# Tuning a helical minibinder against a Sneathiella PAS domain protein

The target is a PAS domain-containing protein from Sneathiella, possibly just one domain of the full chain: MDDVLHHSYEKTKKVREEVRDPRIVELLDYYLEIHPKDQMPSRRVFDPFHLPRLLSHLTLVDVERDPYRFKFRVMGSTVTDNMELEGTGKYLDEIFPDIEEQYPYLDRVTVAEESRPVHRIGQPSLSFRTDFANLERVHLPLASDGKTVDMILSMFIYNAE

The starting design is a minibinder of 63 residues: MLDPDERSKIITRHLEHVARNMENTEEEIAEIERDGGDPEEKEVLEWYLRIFQAAYAYYEEQQ

Structure prediction before any mutation:
């Protein structure tokens, strides 16, 4: 039954076709490279020294369930600069009350629940708040056991245009 | 198009941010080592530390 590629692999390939920013393409190519055939990649195979120039654009959250809560463990410095917020160690719902109906929460729920990436352009977490900000982001599942998403790796590209 | 002074200030801010995260992560690891906590949690923190180390090395080279 699982002689074919895991659906997260196939969905990531489809997202790659939709992504506009070449830096996100670089991340997706690496993610596909480390992606096992029949399960999701573990954090253990992700080498941060492979793409060091992208690290400032990344976040990592731990996934808690019942209810879903997402705790920031890494927030890249480009992300903290653009949010004007140091959120490392805090839950998404602590930083943004009433987040449960907004894309930053719902997209991460989708990643955790459906074991697949989510890509979004131009729809920031709290509505588009700056005149020149255009946000492209992707959220990628990681699973220590290959099956249950326990971390979500996200990348954010802030464009003035 | 950033002038060199603005670029330097941004790089310095990134380095300070990463260094603070490295210090905080090292302290969390030390707490686990002291209290005999979950070795799996320690391994995850060590991985986060590697991420910060890679970021630090990158920005340090950009100076």
């Amino acid at each position: 039954m699982d002689d074919v590629l895991h659906h997260s692999y196939e969905k990531t390939k489809k997202v790659r076709e939709e992504v506009r920013d070449p830096r996100i393409v670089e991340l997706l190519d690496y993610y596909l490279e480390i992606h096992p055939k029949d399960q999701m990649p573990s954090r253990r195979v992700f080498d941060p020294f492979h793409l060091p120039r992208l690290l400032s654009h990344l976040t990592l959250v731990d996934v808690e369930r019942d209810p879903y809560r997402f705790k920031f463990r890494v927030m890249g410095s480009t992300v903290t600069d653009n949010m004007e917020l140091e959120g490392t160690g805090k839950y998404l719902d602590e930083i943004f009350p009433d987040i449960e109906e907004q894309y930053p929460y719902l997209d991460r729920v989708t990643v955790a629940e459906e074991s697949r990436p989510v890509h979004r352009i131009g729809q920031p977490s709290l509505s588009f708040r700056t005149d020149f900000a255009n946000l492209e982001r992707v959220h990628l599942p990681l699973a220590s056991d290959g099956k249950t998403v326990d971390m979500i790796l996200s990348m954010f590209i802030y464009n003035a245009e | 198009m950033l002038d060199p002074d603005e670029r330097s200030k941004i790089i310095t801010r990134h380095l300070e941010h990463v260094a603070r995260n490295m210090e905080n992560t090292e302290e969390e690891i030390a707490e686990i080592e002291r209290d005999g906590g979950d070795p799996e949690e320690k391994e995850v923190l060590e991985w986060y530390l590697r991420i910060f180390q890679a970021a630090y090395a990158y920005y340090e080279e950009q100076q």

The site has a largely nonpolar middle, formed by the target's Pro48, Phe49, Pro52, Leu55, Leu60, Val74 and Met151. Around it lie the target's basic Arg43, Arg44 and Arg73, and a polar patch containing Ser77, Thr80, Asp81 and Glu86. The binder's first helix runs past that patch, while its second lies across the middle.

All structures and outcomes here are computed, with a model's assessment of each interface standing in for lab measurement. Each design is compared with the parent sequence, meaning the best one so far.

## 1. p.His14Glu

With p.His14Glu, in the first helix, the design ranks worse. The histidine rests against the target's Ser77 and hydrogen-bonds to it. Glutamate keeps that bond but brings a negative charge close to the target's Asp81, and repulsion is a likely cause of the drop. Elsewhere, the binder's His17, Val44 and Tyr59 also lose contacts. The mutation is not kept.

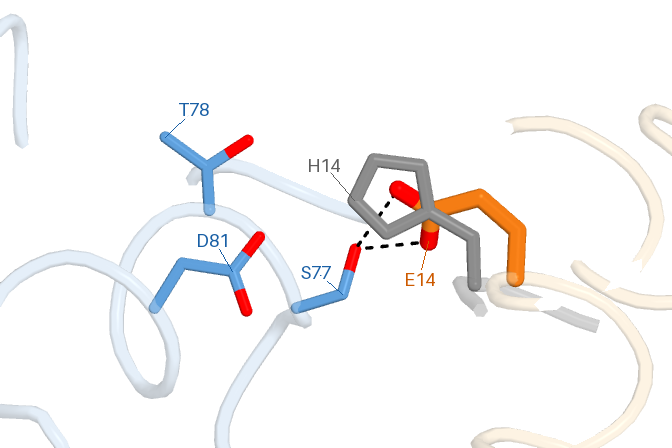
p.His14Glu beside the target's Ser77, Thr78 and Asp81, with the old side chain in gray, the new one in orange and target residues in blue. Throughout, dashed lines are the polar contacts of just the one model drawn; the text goes by what most predictions agree on, which may be fewer bonds.

## 2. p.Asp5Glu

The mutation p.Asp5Glu leaves the ranking about where it was. Neither side chain makes lasting contact with the target from this spot early in the first helix. Lengthening an acid by one carbon, away from the interface, would be expected to matter little. The parent sequence stays.

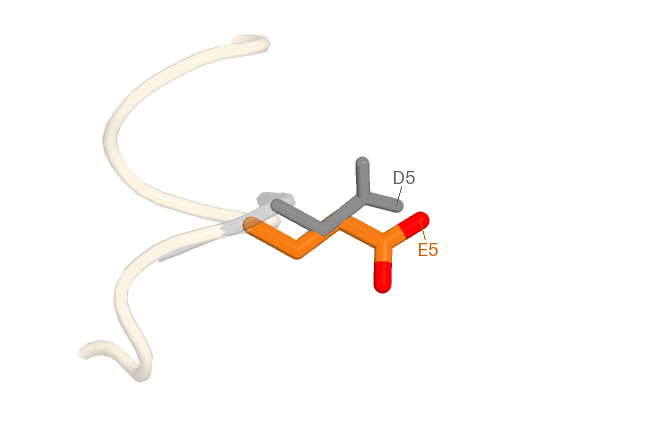
p.Asp5Glu, with no target residue near enough to draw.

## 3. p.Tyr59Leu

By the model, p.Tyr59Leu makes the design more likely to bind. The tyrosine, late in the second helix, touches the target's Ser56 and forms a hydrogen bond with it, whereas leucine has no steady partner on the target. The gain appears on the other helix, where the binder's His14 now lies against the target's Asp81 and hydrogen-bonds to it.

Removing the bulky ring may let the binder settle more closely onto the polar patch, though that is an inference. This design becomes the parent sequence.

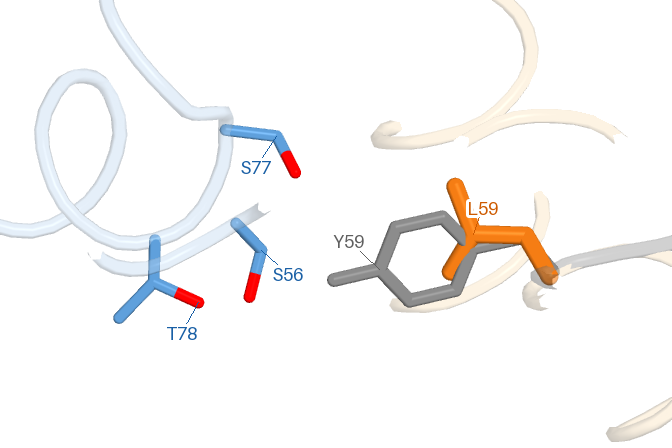
p.Tyr59Leu with the target's Ser56, Ser77 and Thr78.

## 4. p.His17Tyr

The model treats p.His17Tyr as harmless, with no clear gain. Both rings sit against the target's Ser77 and Thr80. Histidine hydrogen-bonds to the target's Glu86, while tyrosine leans on that residue and bonds to the backbone of Met75. The binder's Arg20 also picks up a salt bridge to Glu86. The polar contacts seem to be traded at about equal value, and His17 stays.

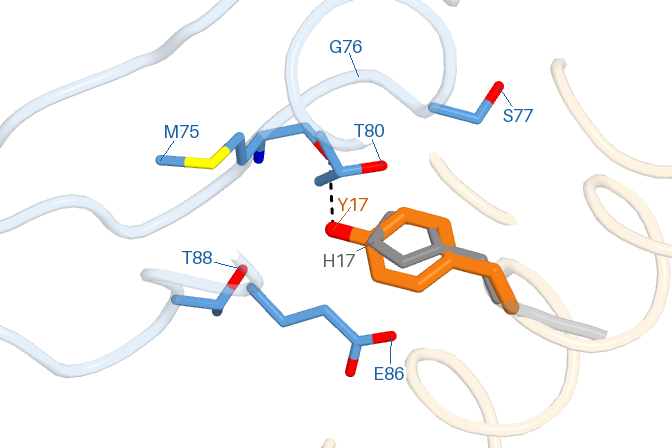
p.His17Tyr among the target's Met75, Gly76, Ser77, Thr80, Glu86 and Thr88.

## 5. p.Arg50Lys

The design with p.Arg50Lys ranks level with the parent sequence. From the second helix, arginine makes a salt bridge to the target's Asp47 and lies along Pro48 and Phe49. The shorter lysine loses the bridge and only grazes the other residues. The arginine's contacts therefore look dispensable, at least while a positive charge remains here. The mutation is not carried forward.

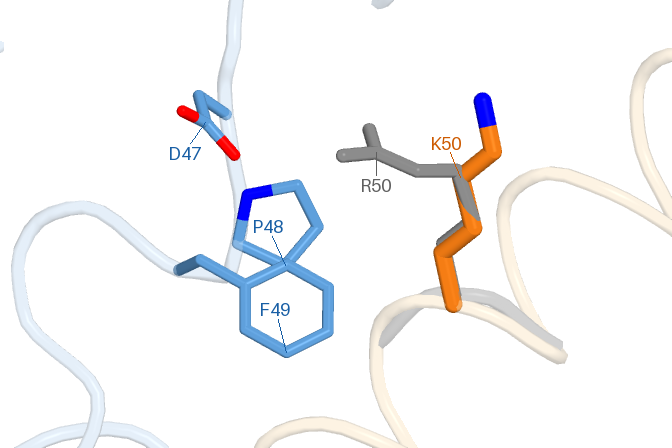
p.Arg50Lys near the target's Asp47, Pro48 and Phe49.

## 6. p.Arg13Tyr

With p.Arg13Tyr, the design is expected to be a far weaker binder. The arginine, in the first helix, forms a salt bridge with the target's Asp81. Tyrosine can rest against that acid but offers no opposite charge. The binder's His14 loses its hold on Asp81 too, and Arg50 slips off the target's Phe49.

A new hydrogen bond from the binder's His17 to the target's Thr80 does not compensate. The charge pair appears to anchor this helix, and Arg13 remains.

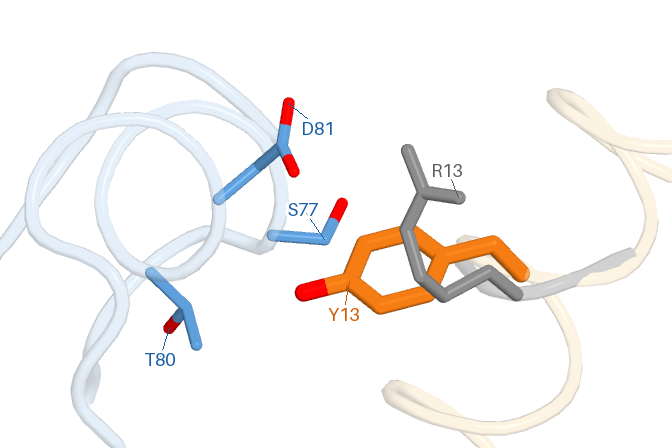
p.Arg13Tyr facing the target's Ser77, Thr80 and Asp81.

## 7. p.Leu45Asp

Next, p.Leu45Asp is predicted to be harmful. The leucine, in the second helix, only brushes the target's Arg73, while aspartate forms a salt bridge with it, so the contacts do not explain the decline. Aspartate is poorly suited to the middle of a helix, and the leucine may help hold the binder's own fold together. Either cost could outweigh the new bridge. The parent sequence is unchanged.

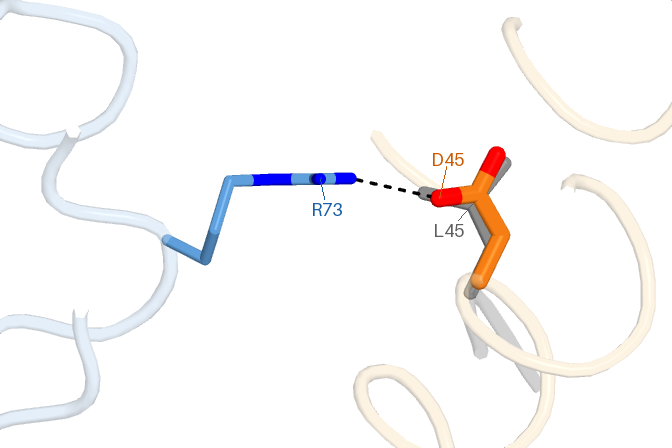
p.Leu45Asp next to the target's Arg73.

## 8. p.His14Leu

The mutation p.His14Leu ranks far worse. In the current parent sequence, this histidine nestles against the target's Ser77 and Asp81 and hydrogen-bonds to both. With leucine, the model cannot place the binder reliably, so there are no new contacts to read.

Leucine's side chain cannot form hydrogen bonds, and the glutamate tried earlier carries the same charge as Asp81. Both results suggest a need for a side chain that can donate a hydrogen bond to the acid. His14 stays.

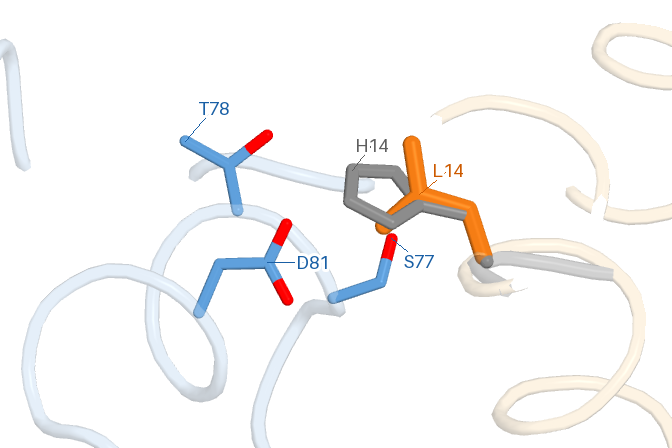
p.His14Leu laid onto the parent sequence's pose, with the target's Ser77, Thr78 and Asp81.

## 9. p.Arg13Thr

By the model, the design carrying p.Arg13Thr is much less likely to bind. Threonine is short and uncharged, and the salt bridge to the target's Asp81 gives way to no stable contact at all. The binder's Tyr48 also parts from the target's Leu60. A large neutral residue and a small one have now both fared badly here, which points to arginine's combination of charge and reach. The mutation is dropped.

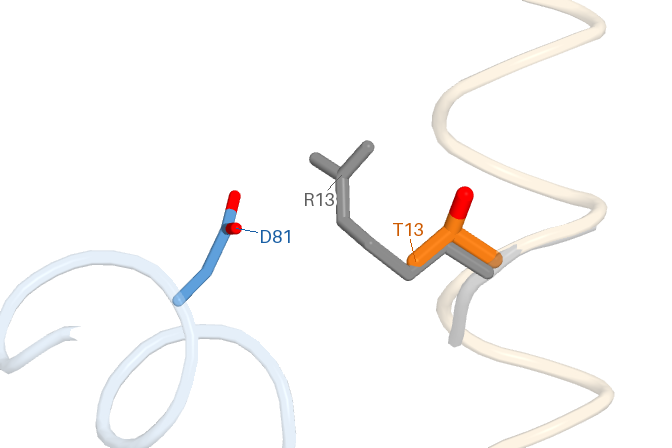
p.Arg13Thr and the target's Asp81.

## 10. p.Tyr58Lys

The model predicts p.Tyr58Lys to be very harmful. Near the end of the second helix, the tyrosine lies against the target's Pro52 and Arg53, and the lysine variant yields no trustworthy placement of the binder. A flat aromatic ring is a good partner for both proline and arginine. Lysine lacks that surface and would bring a positive charge near Arg53, which may account for the result. Tyr58 is retained.

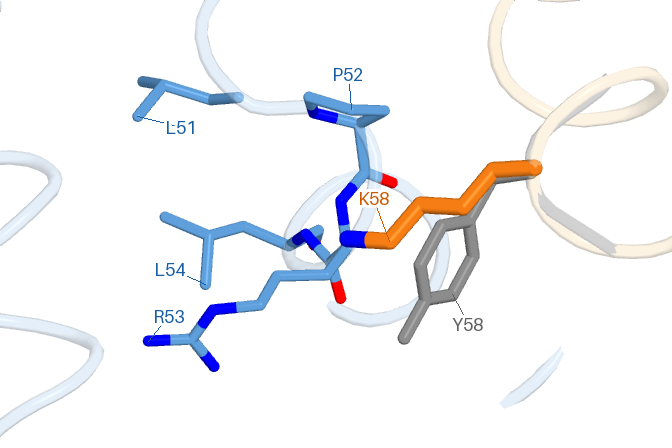
p.Tyr58Lys laid onto the parent sequence's pose, beside the target's Leu51, Pro52, Arg53 and Leu54.

## 11. p.Tyr58Phe

With p.Tyr58Phe, the design ranks worse. Phenylalanine meets the target's Pro52 and Arg53 just as tyrosine does, so the contacts leave the difference unexplained. Since the drop is smaller than with lysine, the ring probably supplies much of what this position needs. The hydroxyl seems to add something more, perhaps by suiting a partly exposed edge. The parent sequence keeps its tyrosine.

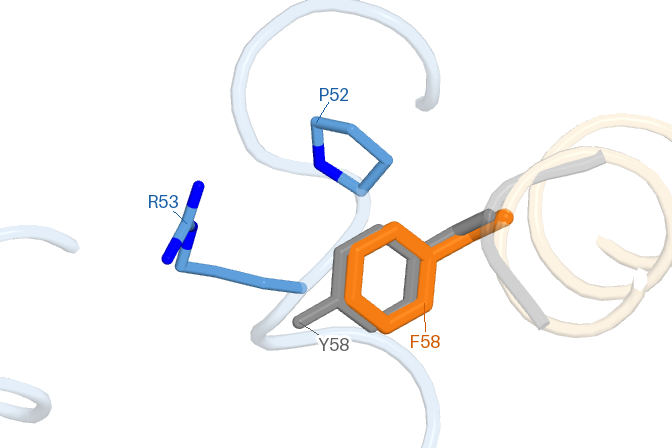
p.Tyr58Phe against the target's Pro52 and Arg53.

## 12. p.Ala55Asp

The p.Ala55Asp design is expected to be a much weaker binder. The binder's alanine, in the second helix, touches the target's Leu55, and with aspartate the model finds no dependable arrangement for the complex. A carboxylate pressed against leucine would give up its surrounding water without gaining a polar partner, a plausible reason for so large a loss. The mutation is discarded.

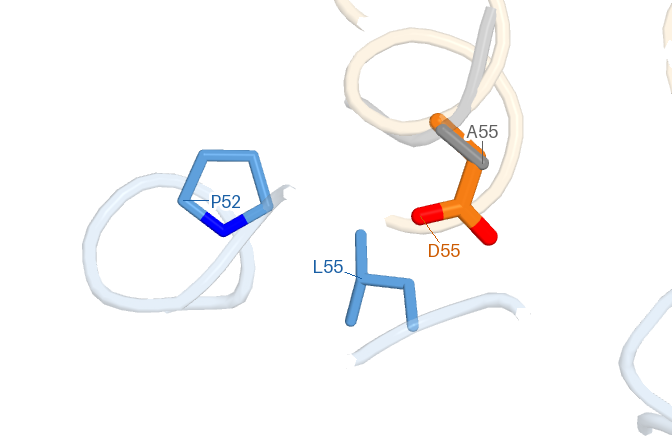
p.Ala55Asp laid onto the parent sequence's pose, near the target's Pro52 and Leu55.

## 13. p.Ala54Leu

One position earlier, p.Ala54Leu ranks far below the parent sequence. Alanine fits against the target's Pro48 and Phe49. Leucine touches the same residues, but the binder's Arg50 loses its packing against them, while the binder's Asn21 gains a hydrogen bond to the target's Thr88.

Arg50's contacts looked dispensable in design 5, so their loss may be only a symptom. More likely, the space is tight and the larger side chain disturbs how the helix sits. Ala54 stays.

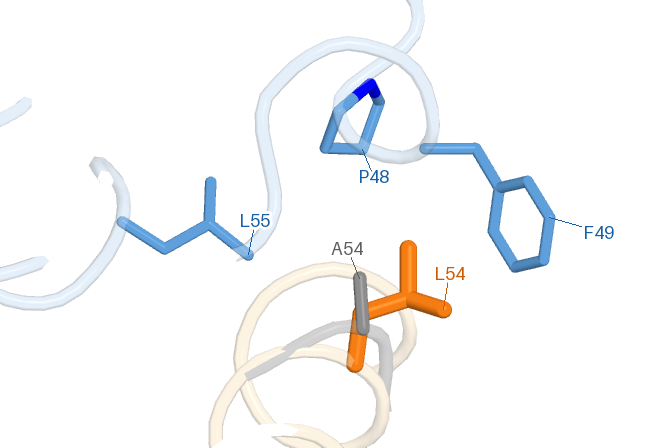
p.Ala54Leu with the target's Pro48, Phe49 and Leu55.

## 14. p.Tyr48Ile

The model predicts p.Tyr48Ile to be helpful. From the middle of the second helix, tyrosine reaches the target's Leu60, Arg73, Val74 and Met151, and hydrogen-bonds to Asp62. Isoleucine keeps only the contacts with Arg73 and Val74.

Its neighbors, however, engage more closely. The binder's Glu41 gains a salt bridge to the target's Arg73, and the binder's Trp47 adds packing against the target's Pro48 and a hydrogen bond to the backbone of Arg43, although the binder's Arg50 leaves Phe49. A compact nonpolar residue may seat the helix better than the long ring does. This design, which also carries p.Tyr59Leu, becomes the parent sequence.

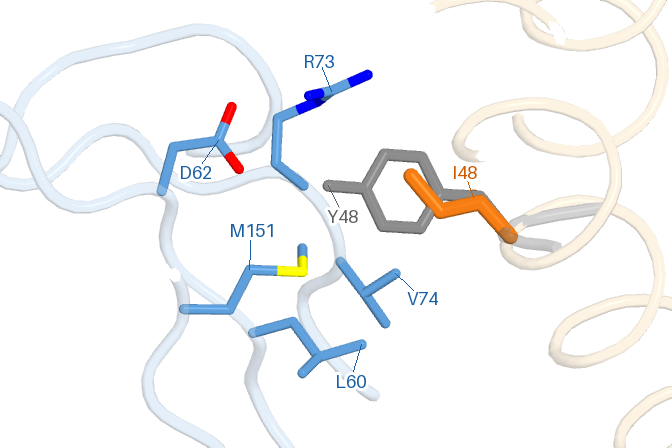
p.Tyr48Ile among the target's Leu60, Asp62, Arg73, Val74 and Met151.

## 15. p.Glu43Lys

The charge reversal p.Glu43Lys makes no real difference to the ranking. The binder's glutamate, in the second helix, forms salt bridges with the target's Arg43 and Arg44, whereas lysine just skims Arg43. The binder's Glu40 loses its bridge to Arg43 as well, and Arg50 returns to the target's Phe49. These bridges may be worth little because they lie at the rim, where water screens charges. The parent sequence stands.

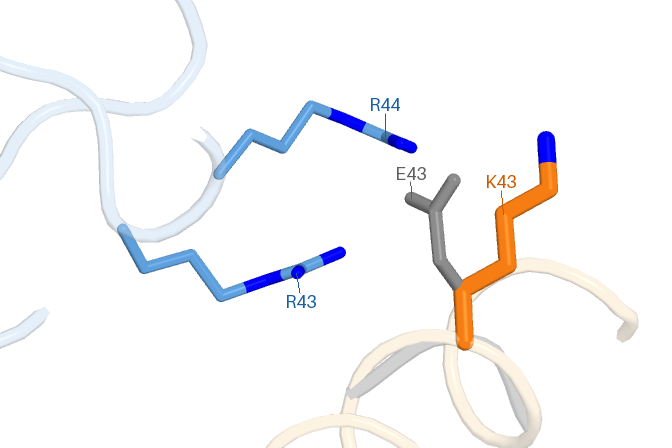
p.Glu43Lys opposite the target's Arg43 and Arg44.

## 16. p.Trp47Asp

With p.Trp47Asp, the design ranks about the same. The tryptophan, also in the second helix, spreads across the target's Arg43, Phe46, Pro48, Leu60 and Met151, and hydrogen-bonds to the backbone of Arg43 and Phe46. Aspartate gives up most of this, staying against Arg43 and making salt bridges with it and Arg44.

The binder's Glu40 and Glu43 lose bridges in turn, while Arg50 regains the target's Phe49. The new charge pairs may offset the lost packing, but the contacts do not fully explain such tolerance. Trp47 remains.

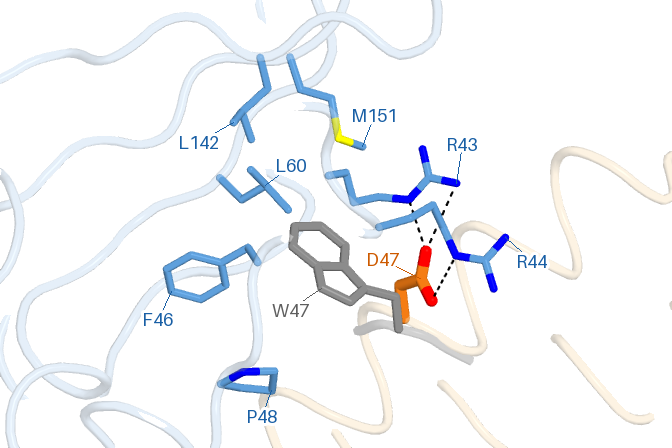
p.Trp47Asp with the target's Arg43, Arg44, Phe46, Pro48, Leu60, Leu142 and Met151.

## 17. p.Ala55Leu

The mutation p.Ala55Leu is predicted to be harmless. The new leucine keeps alanine's contact with the target's Leu55 and extends to Ser56, and the binder's Ile51 now reaches the target's Leu55 too. There is evidently room here, which suggests that aspartate's problem was its charge more than its size. The extra contact brings no clear benefit, so the mutation is not kept.

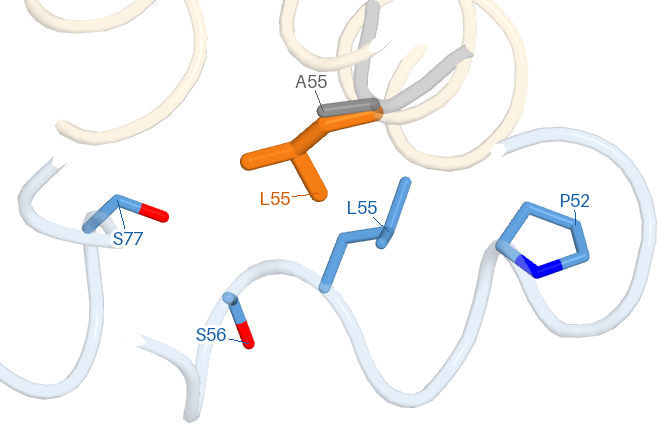
p.Ala55Leu beside the target's Pro52, Leu55, Ser56 and Ser77.

## 18. p.Ile10Lys

The p.Ile10Lys design ranks alongside the parent sequence. From this position in the first helix, isoleucine and lysine alike make only glancing contact with the target's Asp81. No salt bridge forms, so a positive charge that is merely near the acid seems to add little. The parent sequence is retained.

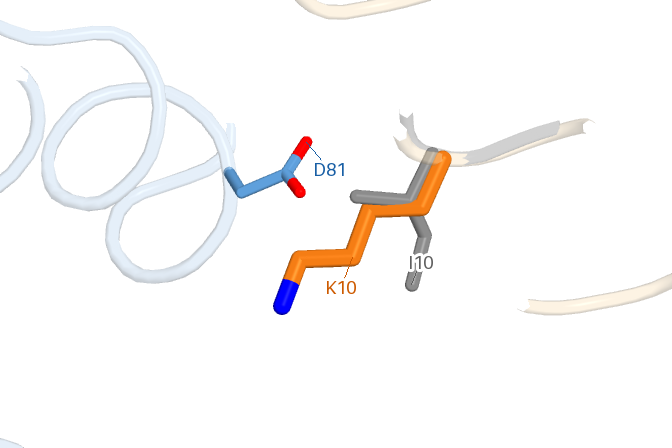
p.Ile10Lys near the target's Asp81.

## What this target wants from a binder

The best design overall is design 14, carrying p.Tyr48Ile/p.Tyr59Leu. It ranks far better than the starting design, and the model is confident in its interface.

Its sequence is: MLDPDERSKIITRHLEHVARNMENTEEEIAEIERDGGDPEEKEVLEWILRIFQAAYAYLEEQQ

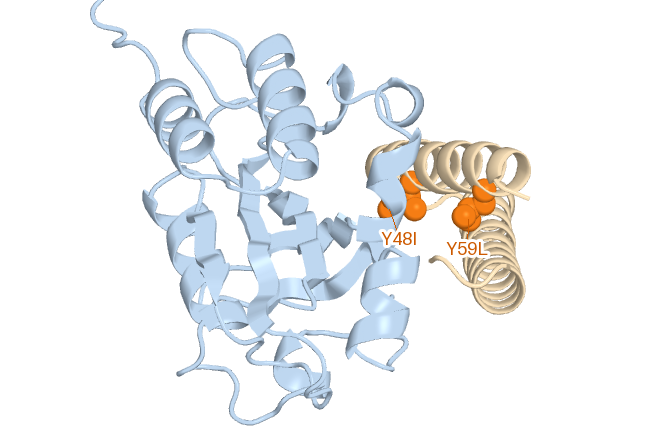
The whole final complex, with the target in pale blue, the binder in pale orange and the side chains that differ from the start as orange spheres.

On the binder's first helix, the predictions favor a long, positive side chain at position 13 and a hydrogen-bond donor at 14. Arginine and histidine fill these roles, engaging the target's Asp81 together, with the histidine also bonding to Ser77. Position 17 accepts either histidine or tyrosine.

On the second helix, they favor compact isoleucine at 48, small alanine at 54, a nonpolar residue at 55 and tyrosine at 58, against the target's Pro52 and Arg53. Leucine is preferred to tyrosine at 59. The binder's Ile51 and Phe52 both contact the target's Val74, but their importance is untested. Positions 43, 47 and 50 each tolerate the one substitution tried, despite their extensive contacts.

The predictions argue against removing the charge at binder position 13, placing an acid or leucine at 14, putting aspartate at 45 or 55, adding bulk at 54 and replacing the tyrosine at 58. Overall, they favor a close fit over the nonpolar middle and well-placed partners for the target's Asp81, even where that means a side chain gives up contacts of its own.